# Nanobody variants against 40S ribosomal protein S12

Target, 40S ribosomal protein S12: MADDEPVETEEQPQVPAEGGVMDLNSALKQALKKALIHDGVARGVREAVKALDRRQAHLCILAQDCDSAEYVRLVEALAQESGIKIVKVPDGKTLGEWVGLCKLDREGKPRKVVKCSCAVIKDWGEQSEAKNFLSEQLASS

Starting nanobody, numbered sequentially along its chain: QLQLVESGGGLVQAGGSMRLSCAASRNVDIMVMGWHRQAPGKQRELVAKIILAFLIYADSVKGRFTISRDNTKNTVYLQMNSLKVEDTAVYYCAARLYGQRDLYWGQGTQVTVSS

Co-folded model of the target and the binder:
């Protein structure tokens, strides 16, 4: 006759991820998630260049650690030509993670992340606070 | 100012092949090079272009036409196979420079496909 063991319920604060309080990185991650569900993300330089060239882009994301100056110059020129804003992120591993170029373990954590130097949002998907935040932040630049 | 010179056009029978060439007077700041065509009574349309290492084709020519670039001579080529009467047009070389929206155009070369 054994009593239940789990008396100790841990009520720890969750990482604050409120729809009304955002920073640029949180908004970008959430906007990319929304767009991915709707198949609205071009992932990688090749697909990003094609989307920009076809004027299908709403936002371009470029990793600061991209080691191809030719691709950076091309992406920046195509975005400027089309009036598309570029958001820089620190590294391609983080961007790869955010656009789903990875496997998830049993706990839902990413592993085997493939670096992504550039991504483009073609379709925002559902309306979101992240989209509104990004639009507001980028309009002033 | 950038100048583009096309060559290689002419008369060919349906089912035949033809290769167009376009030489640019300089290669500095060229972002895109490619080919457009204009058939009688129609608007000018994209045929194929090269953006850095990426090749883009109009659906009507996929599998029949191949665009390529000789980086050492600042020249692009259009290999046209399995030509159809519908491919009859004036073919224009076009280029776009970094930082500019407008295309530079060659004078055009006539391609006529006879049945």
């Amino acid at each position: 006759m054994a009593d239940d063991e789990p008396v100790e319920t841990e009520e720890q604060p969750q990482v604050p991820a409120e729809g009304g309080v955002m920073d640029l990185n949180s908004a970008l991650k959430q906007a990319l998630k929304k767009a991915l569900i709707h198949d609205g993300v071009a992932r990688g330089v090749r697909e990003a260049v094609k989307a920009l060239d076809r004027r299908q882009a709403h936002l371009c994301i470029l990793a600061q650690d991209c080691d191809s100056a030719e691709y950076v110059r091309l992406v920046e020129a195509l975005a400027q030509e089309s009036g598309i804003k570029i958001v820089k992120v620190p590294d391609g591993k983080t961007l790869g993670e955010w656009v789903g170029l990875c496997k998830l373990d049993r706990e839902g954590k990413p592993r085997k992340v493939v670096k992504c130097s550039c991504a483009v949002i073609k379709d925002w998907g559902e309306q979101s606070e992240a989209k509104n935040f990004l639009s507001e932040q980028l309009a002033s630049s | 100012q950038l100048q583009l010179v096309e060559s290689g056009g002419g008369l060919v029978q349906a089912g035949g092949s033809m290769r167009l060439s376009c030489a640019a007077s300089r290669n500095v700041d060229i972002m895109v090079m490619g080919w457009h065509r204009q058939a009688p009574g129609k608007q000018r349309e994209l045929v194929a272009k090269i953006i850095l290492a990426f090749l883009i084709y109009a659906d009507s020519v996929k599998g029949r036409f191949t665009i390529s670039r000789d980086n050492t001579k600042n020249t692009v080529y259009l290999q046209m196979n399995s030509l159809k009467v519908e491919d009859t047009a004036v073919y224009y070389c076009a280029a776009r420079l970094y930082g500019q929206r407008d295309l530079y155009w060659g004078q055009g070369t006539q391609v006529t496909v006879s049945s």

All structures and outcomes here are computed predictions, and none has been checked by experiment.

## Position 98 and the binding loops

What does Y98E do in the binder's CDR3? The starting design is the first template, meaning the best design so far, and its placement is too uncertain to say what Y98 touches. The variant scores below the template and is set aside. It has no reliable placement either, so contacts cannot explain the drop.

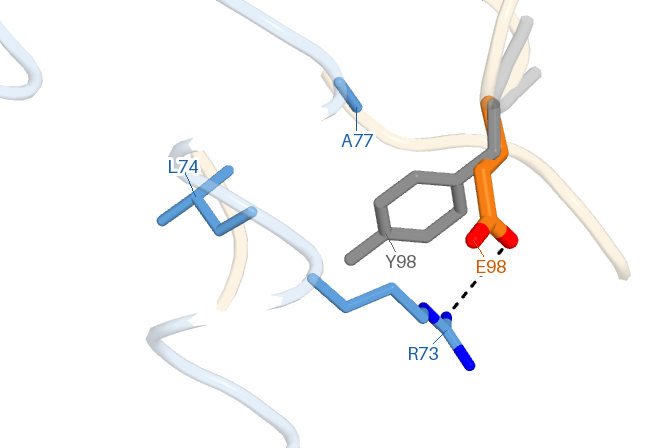
Y98E is shown with target R73, L74 and A77, with the old side chain gray, the new one orange and target residues blue. These views use one predicted model apiece and draw its polar contacts as dashes; some don't hold up in repeat predictions, and the text doesn't count them.

How does the binder fare with L52V in CDR2, where the leucine has no assignable partners? The variant scores about level with the template, which stays in place. V52 rests against target E70 and L74, but shortening this hydrophobic side chain appears to make little difference.

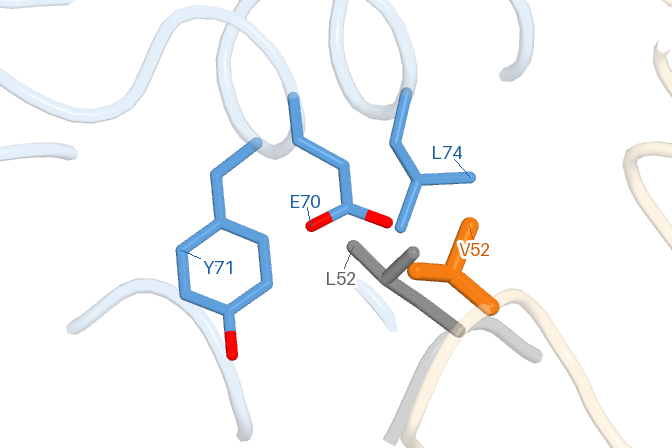
L52V is shown with target E70, Y71 and L74.

What follows from combining M31D in CDR1, I51H and L52N in CDR2, and Y98W in CDR3? The old residues' contacts are unknown. The modelled interaction gets weaker, and no dependable pose emerges. Making three hydrophobic positions polar may cost packing, but no single replacement can be blamed.

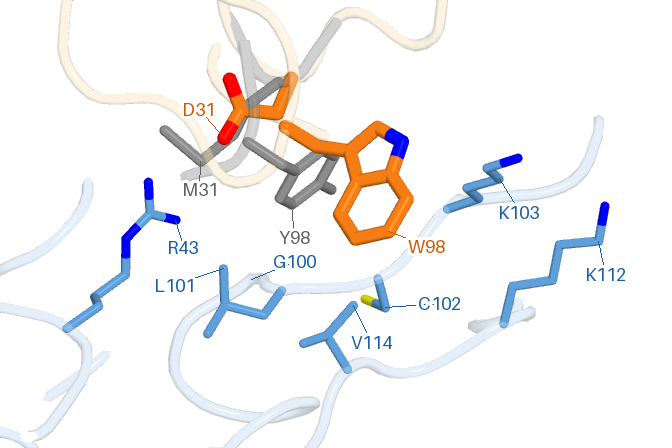
Y98W and M31D appear with target residues including R43, L101 and K103, with the old binder laid onto the new pose.

What about L52F and F54R in CDR2, with R96P and Y98W in CDR3? Again, the template offers no trustworthy contacts. This trial scores below it, and the pose remains unsettled. Bulk, charge and backbone freedom all change together, leaving the cause open.

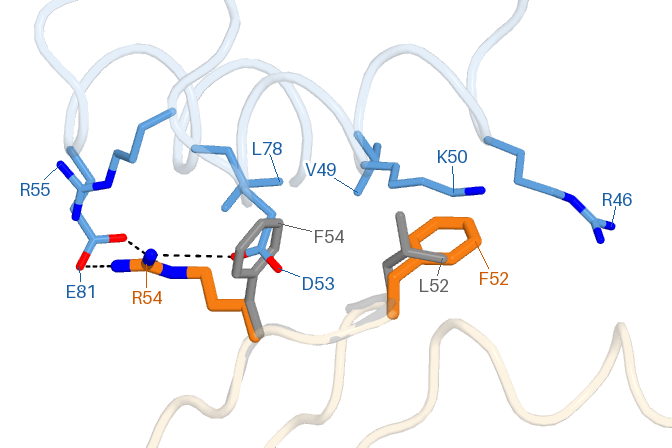
F54R and L52F appear with target residues including R46, V49 and D53, with the old binder laid onto the new pose.

How does Y98Q compare, putting a neutral amide in place of the CDR3 ring whose partners are undefined? The modelled interaction gets weaker, with no reliable contacts to show why. Since glutamate also falls short here, loss of the tyrosine is a likelier cause than negative charge alone.

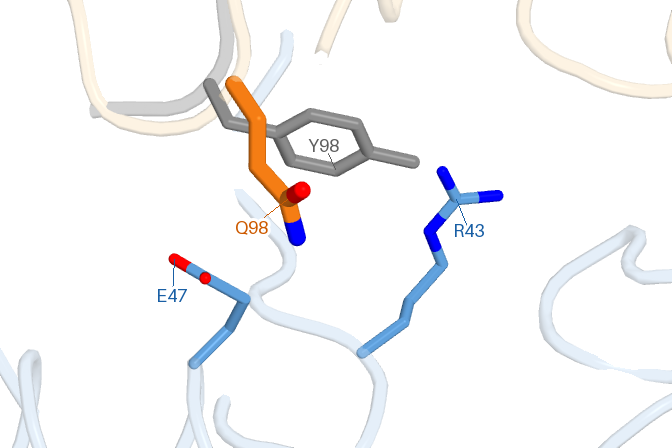
Y98Q appears with target R43 and E47, with the old binder laid onto the new pose.

Where does a trial land with M31E in CDR1, F54Y and I56R in CDR2, and R101S in CDR3? None of the old residues has an established partner. It scores below the template, which is still the starting design. The variant cannot be placed with confidence, so the result goes unexplained.

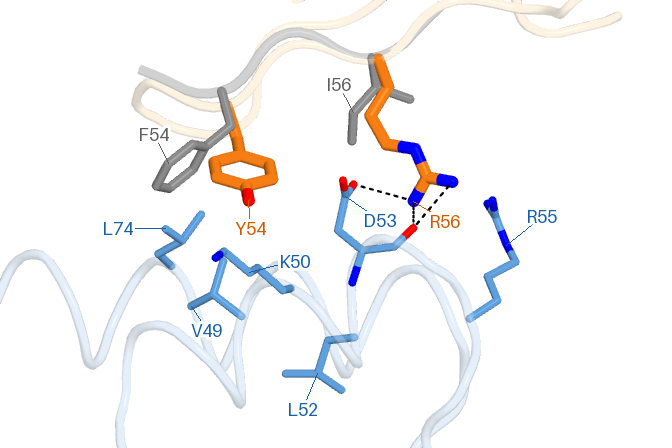
F54Y and I56R appear with target residues including V49, K50 and D53, with the old binder laid onto the new pose.

What does the short, acidic side chain of Y98D do in CDR3? The tyrosine's contacts remain unknown. The modelled interaction gets weaker and the pose stays uncertain. Glutamate, glutamine and aspartate all trail tyrosine, which suggests that its large ring is useful.

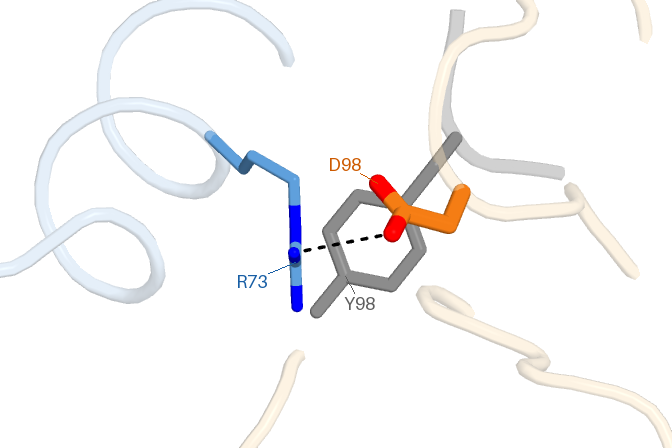
Y98D appears with target R73, with the old binder laid onto the new pose.

## The CDR2 side of the interface

What does the short, acidic side chain of I56D do in CDR2? The isoleucine has no known partners. The variant scores far above the template and replaces it. Binder D56 forms a salt bridge with target R54, although it also lies near the like charge of target D53. The attraction probably outweighs the repulsion and helps locate the binder on this helix.

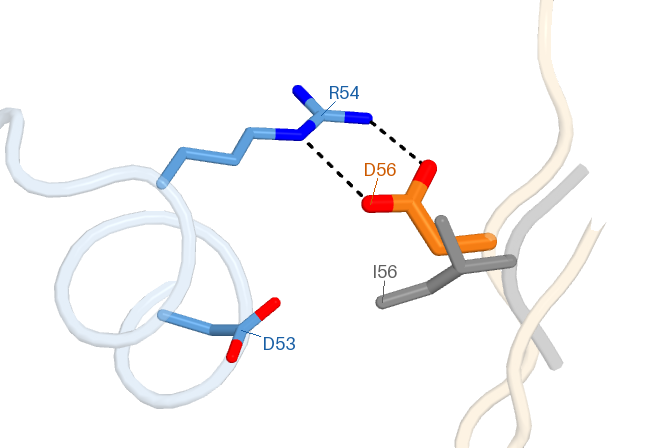
I56D is shown with target D53 and R54.

What happens with K49N and L52R in CDR2, plus R96Y and Y98I in CDR3? In the template, binder K49 forms a salt bridge with target D53, and binder R96 with target D53 and E81. Binder L52 lies against target E70, Y71 and L74, and binder Y98 against target R73, L74 and A77. The modelled interaction gets much weaker, and the pose becomes unreliable. Removing both positive partners of target D53 while disturbing the packing around target L74 is a plausible joint cause.

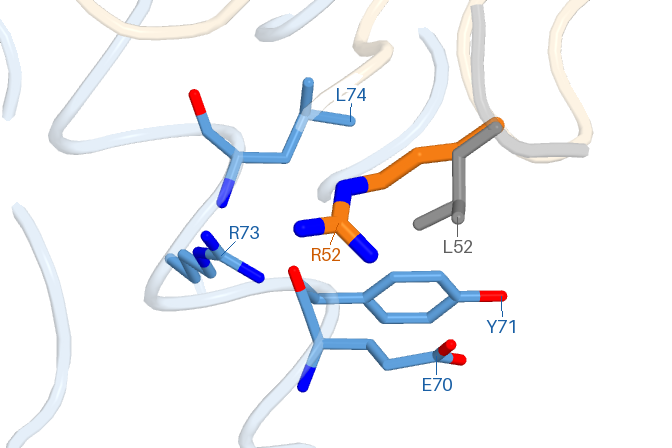
L52R appears with target E70, Y71, R73 and L74, with the variant laid onto the earlier design's pose.

What is the effect of L55P in CDR2, where the leucine makes a backbone hydrogen bond to target K50? The modelled interaction gets much stronger, and P55 joins D56 in the template. The proline only grazes target R46 and K50, so its contacts do not explain the gain. Its ring restricts the backbone and may hold CDR2 in a shape that suits the neighboring side chains.

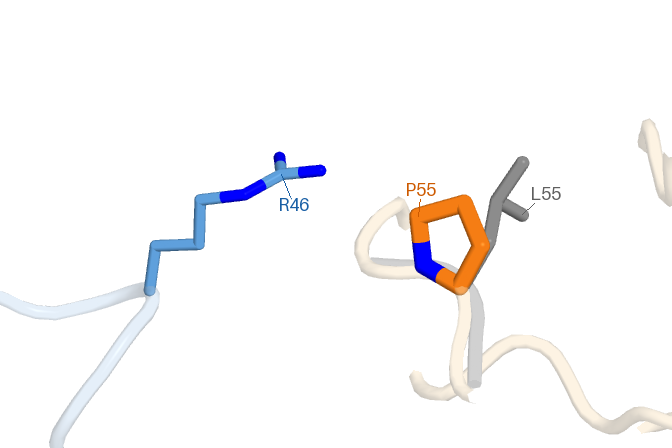
L55P is shown with target R46.

## Charge pairs and hydrophobic contacts

How does the template respond to D29Q in CDR1, I51H in CDR2, and Y98W and Q100G in CDR3? Binder D29 makes a salt bridge with target R73, and binder I51 sits against target V49, D53 and L74. Binder Y98 covers target R73, L74 and A77, while binder Q100 just brushes target E81. The variant scores far below the template and has no dependable placement. A lost charge pair, a polar histidine in a largely hydrophobic patch and a bulkier ring could each contribute.

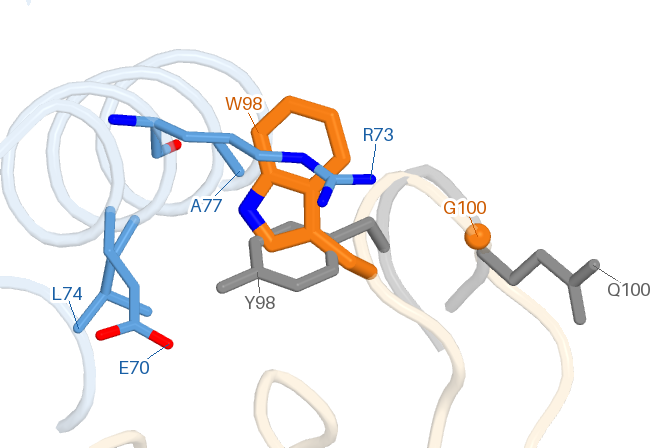
Y98W and Q100G appear with target E70, R73, L74 and A77, with the variant laid onto the earlier design's pose.

What comes of F54W and P55I in CDR2, together with R96Q and Y98L in CDR3? Binder F54 nestles among target V45, R46, V49, Y71 and L74, and binder P55 skims target R46 and K50. Binder R96 bridges target D53 and E81, and binder Y98 lies along target R73, L74 and A77. A much weaker modelled interaction results, with no trustworthy pose. Glutamine cannot make arginine's salt bridges, and the other replacements may spoil the fit or loosen CDR2, but their effects cannot be separated.

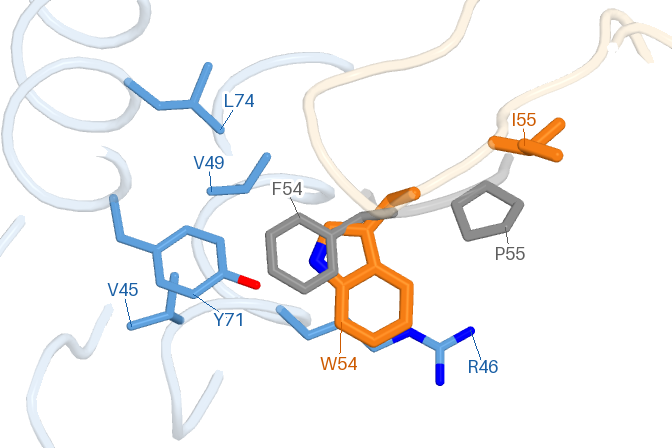
F54W and P55I are shown with target V45, R46, V49, Y71 and L74.

How do D29R and M31T in CDR1, D56T in CDR2 and R96K in CDR3 fare together? Binder D29 pairs with target R73, and binder M31 touches target L74 and L78. Binder D56 leans on target K50 and pairs with target R54, while binder R96 pairs with target D53 and E81. This trial scores far below the template, and its contacts cannot be read reliably. Both target arginines lose an acidic partner, and binder R29 may repel target R73, though the other replacements could also matter.

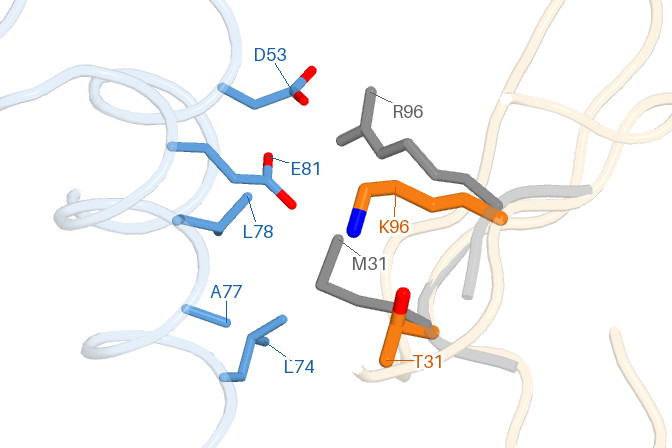
M31T and R96K appear with target D53, L74, A77, L78 and E81, with the variant laid onto the earlier design's pose.

What does D56T do alone? This CDR2 aspartate contacts target K50, lies near target D53 and forms the salt bridge with target R54. The modelled interaction gets much weaker, so D56 stays. T56 makes no lasting contact with the target, and binder R96 also loses its bridge to target D53. Both threonine and isoleucine fall far short of aspartate, which suggests that the negative charge here steadies the wider interface.

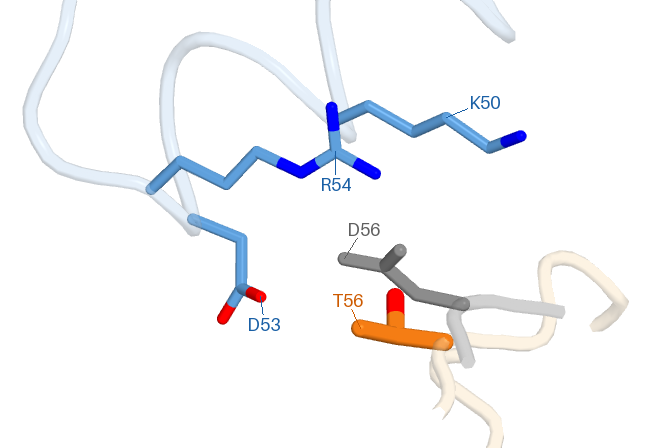
D56T is shown with target K50, D53 and R54.

## Along the target helix from E70 to E81

What results from M31I in CDR1, L52G and A53E in CDR2, and L103D in CDR3? Binder M31 rests on target L74 and L78, and binder L52 on target E70, Y71 and L74. Binder A53 and L103 have no persistent target contacts. The variant scores above the template, and all four replacements are carried forward.

Binder I31 keeps the methionine's partners, G52 only grazes target L74, and D103 still has no steady partner. Binder E53 packs against target Y71 and hydrogen bonds to it. Elsewhere, binder I51 trades target L74 for target K50 and L78. Binder framework residue K73 gains a salt bridge with target E70, and binder K62 is no longer near the like charge of target R54. The small glycine may let the loop settle differently while the glutamate adds a polar contact, but no replacement can be credited alone.

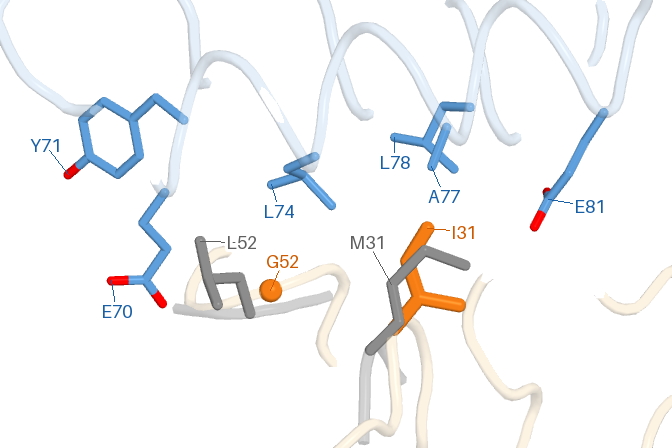
M31I and L52G are shown with target residues including E70, Y71, L74 and L78.

How does D29I fare in CDR1, where the aspartate forms a salt bridge with target R73? The modelled interaction gets weaker, and the template keeps D29. I29 finds no steady partner, binder I31 loses target L74 and L78, and binder K73 loses its bridge to target E70. Binder R96 also comes near the like charge of target R55. The original charge pair probably helps keep CDR1 seated on the helix.

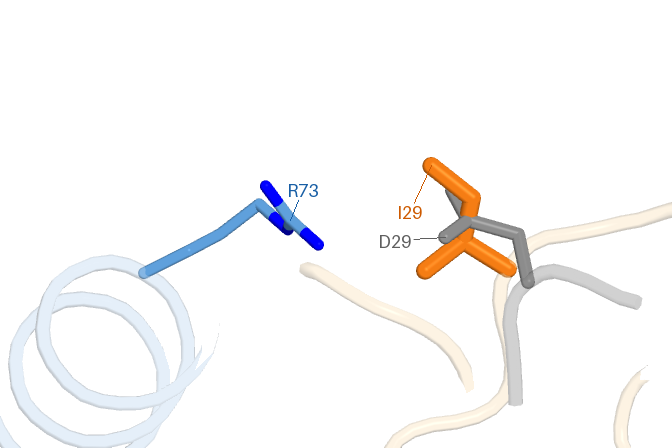
D29I is shown with target R73.

## The whole interface

The best design overall carries M31I, L52G, A53E, L55P, I56D and L103D. It scores far above the starting design, and its interface is predicted with confidence.

Its sequence is: QLQLVESGGGLVQAGGSMRLSCAASRNVDIIVMGWHRQAPGKQRELVAKIIGEFPDYADSVKGRFTISRDNTKNTVYLQMNSLKVEDTAVYYCAARLYGQRDDYWGQGTQVTVSS

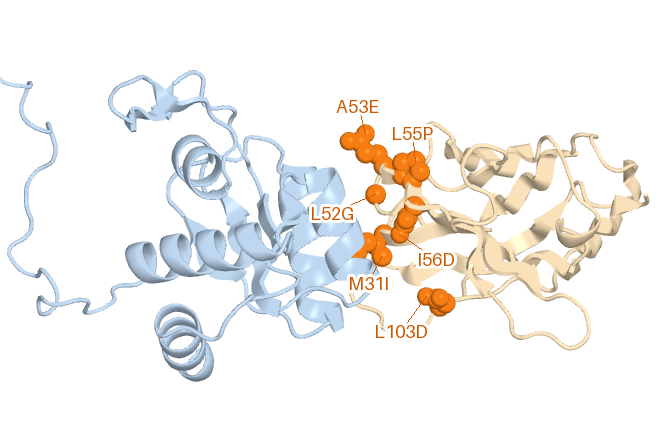
The final complex is shown with the target pale blue, the binder pale orange and the side chains that differ from the start as orange spheres.

The predictions favor a binder that lays hydrophobic side chains across the target's helices. Binder I31 meets target L74 and L78, binder I51 reaches target V49 and L78, and binder F54 spans target V45, V49, Y71 and L74. Binder Y98 adds an aromatic ring against target R73, L74 and A77.

Around this packing, the predictions favor complementary charges. The clearest cases are binder D56 opposite target R54 and binder D29 opposite target R73. Positive side chains appear to suit binder positions 49, 96 and 73, which between them meet target D53, E81 and E70, though none is tested alone. Proline is favored over leucine at binder position 55, while I31, G52, E53 and D103 are supported only as a set.

The predictions argue against removing the acid at binder position 29 or 56, and against exchanging Y98 for a smaller polar or acidic residue. They also disfavor combinations that disturb the salt bridges and the hydrophobic contacts at once.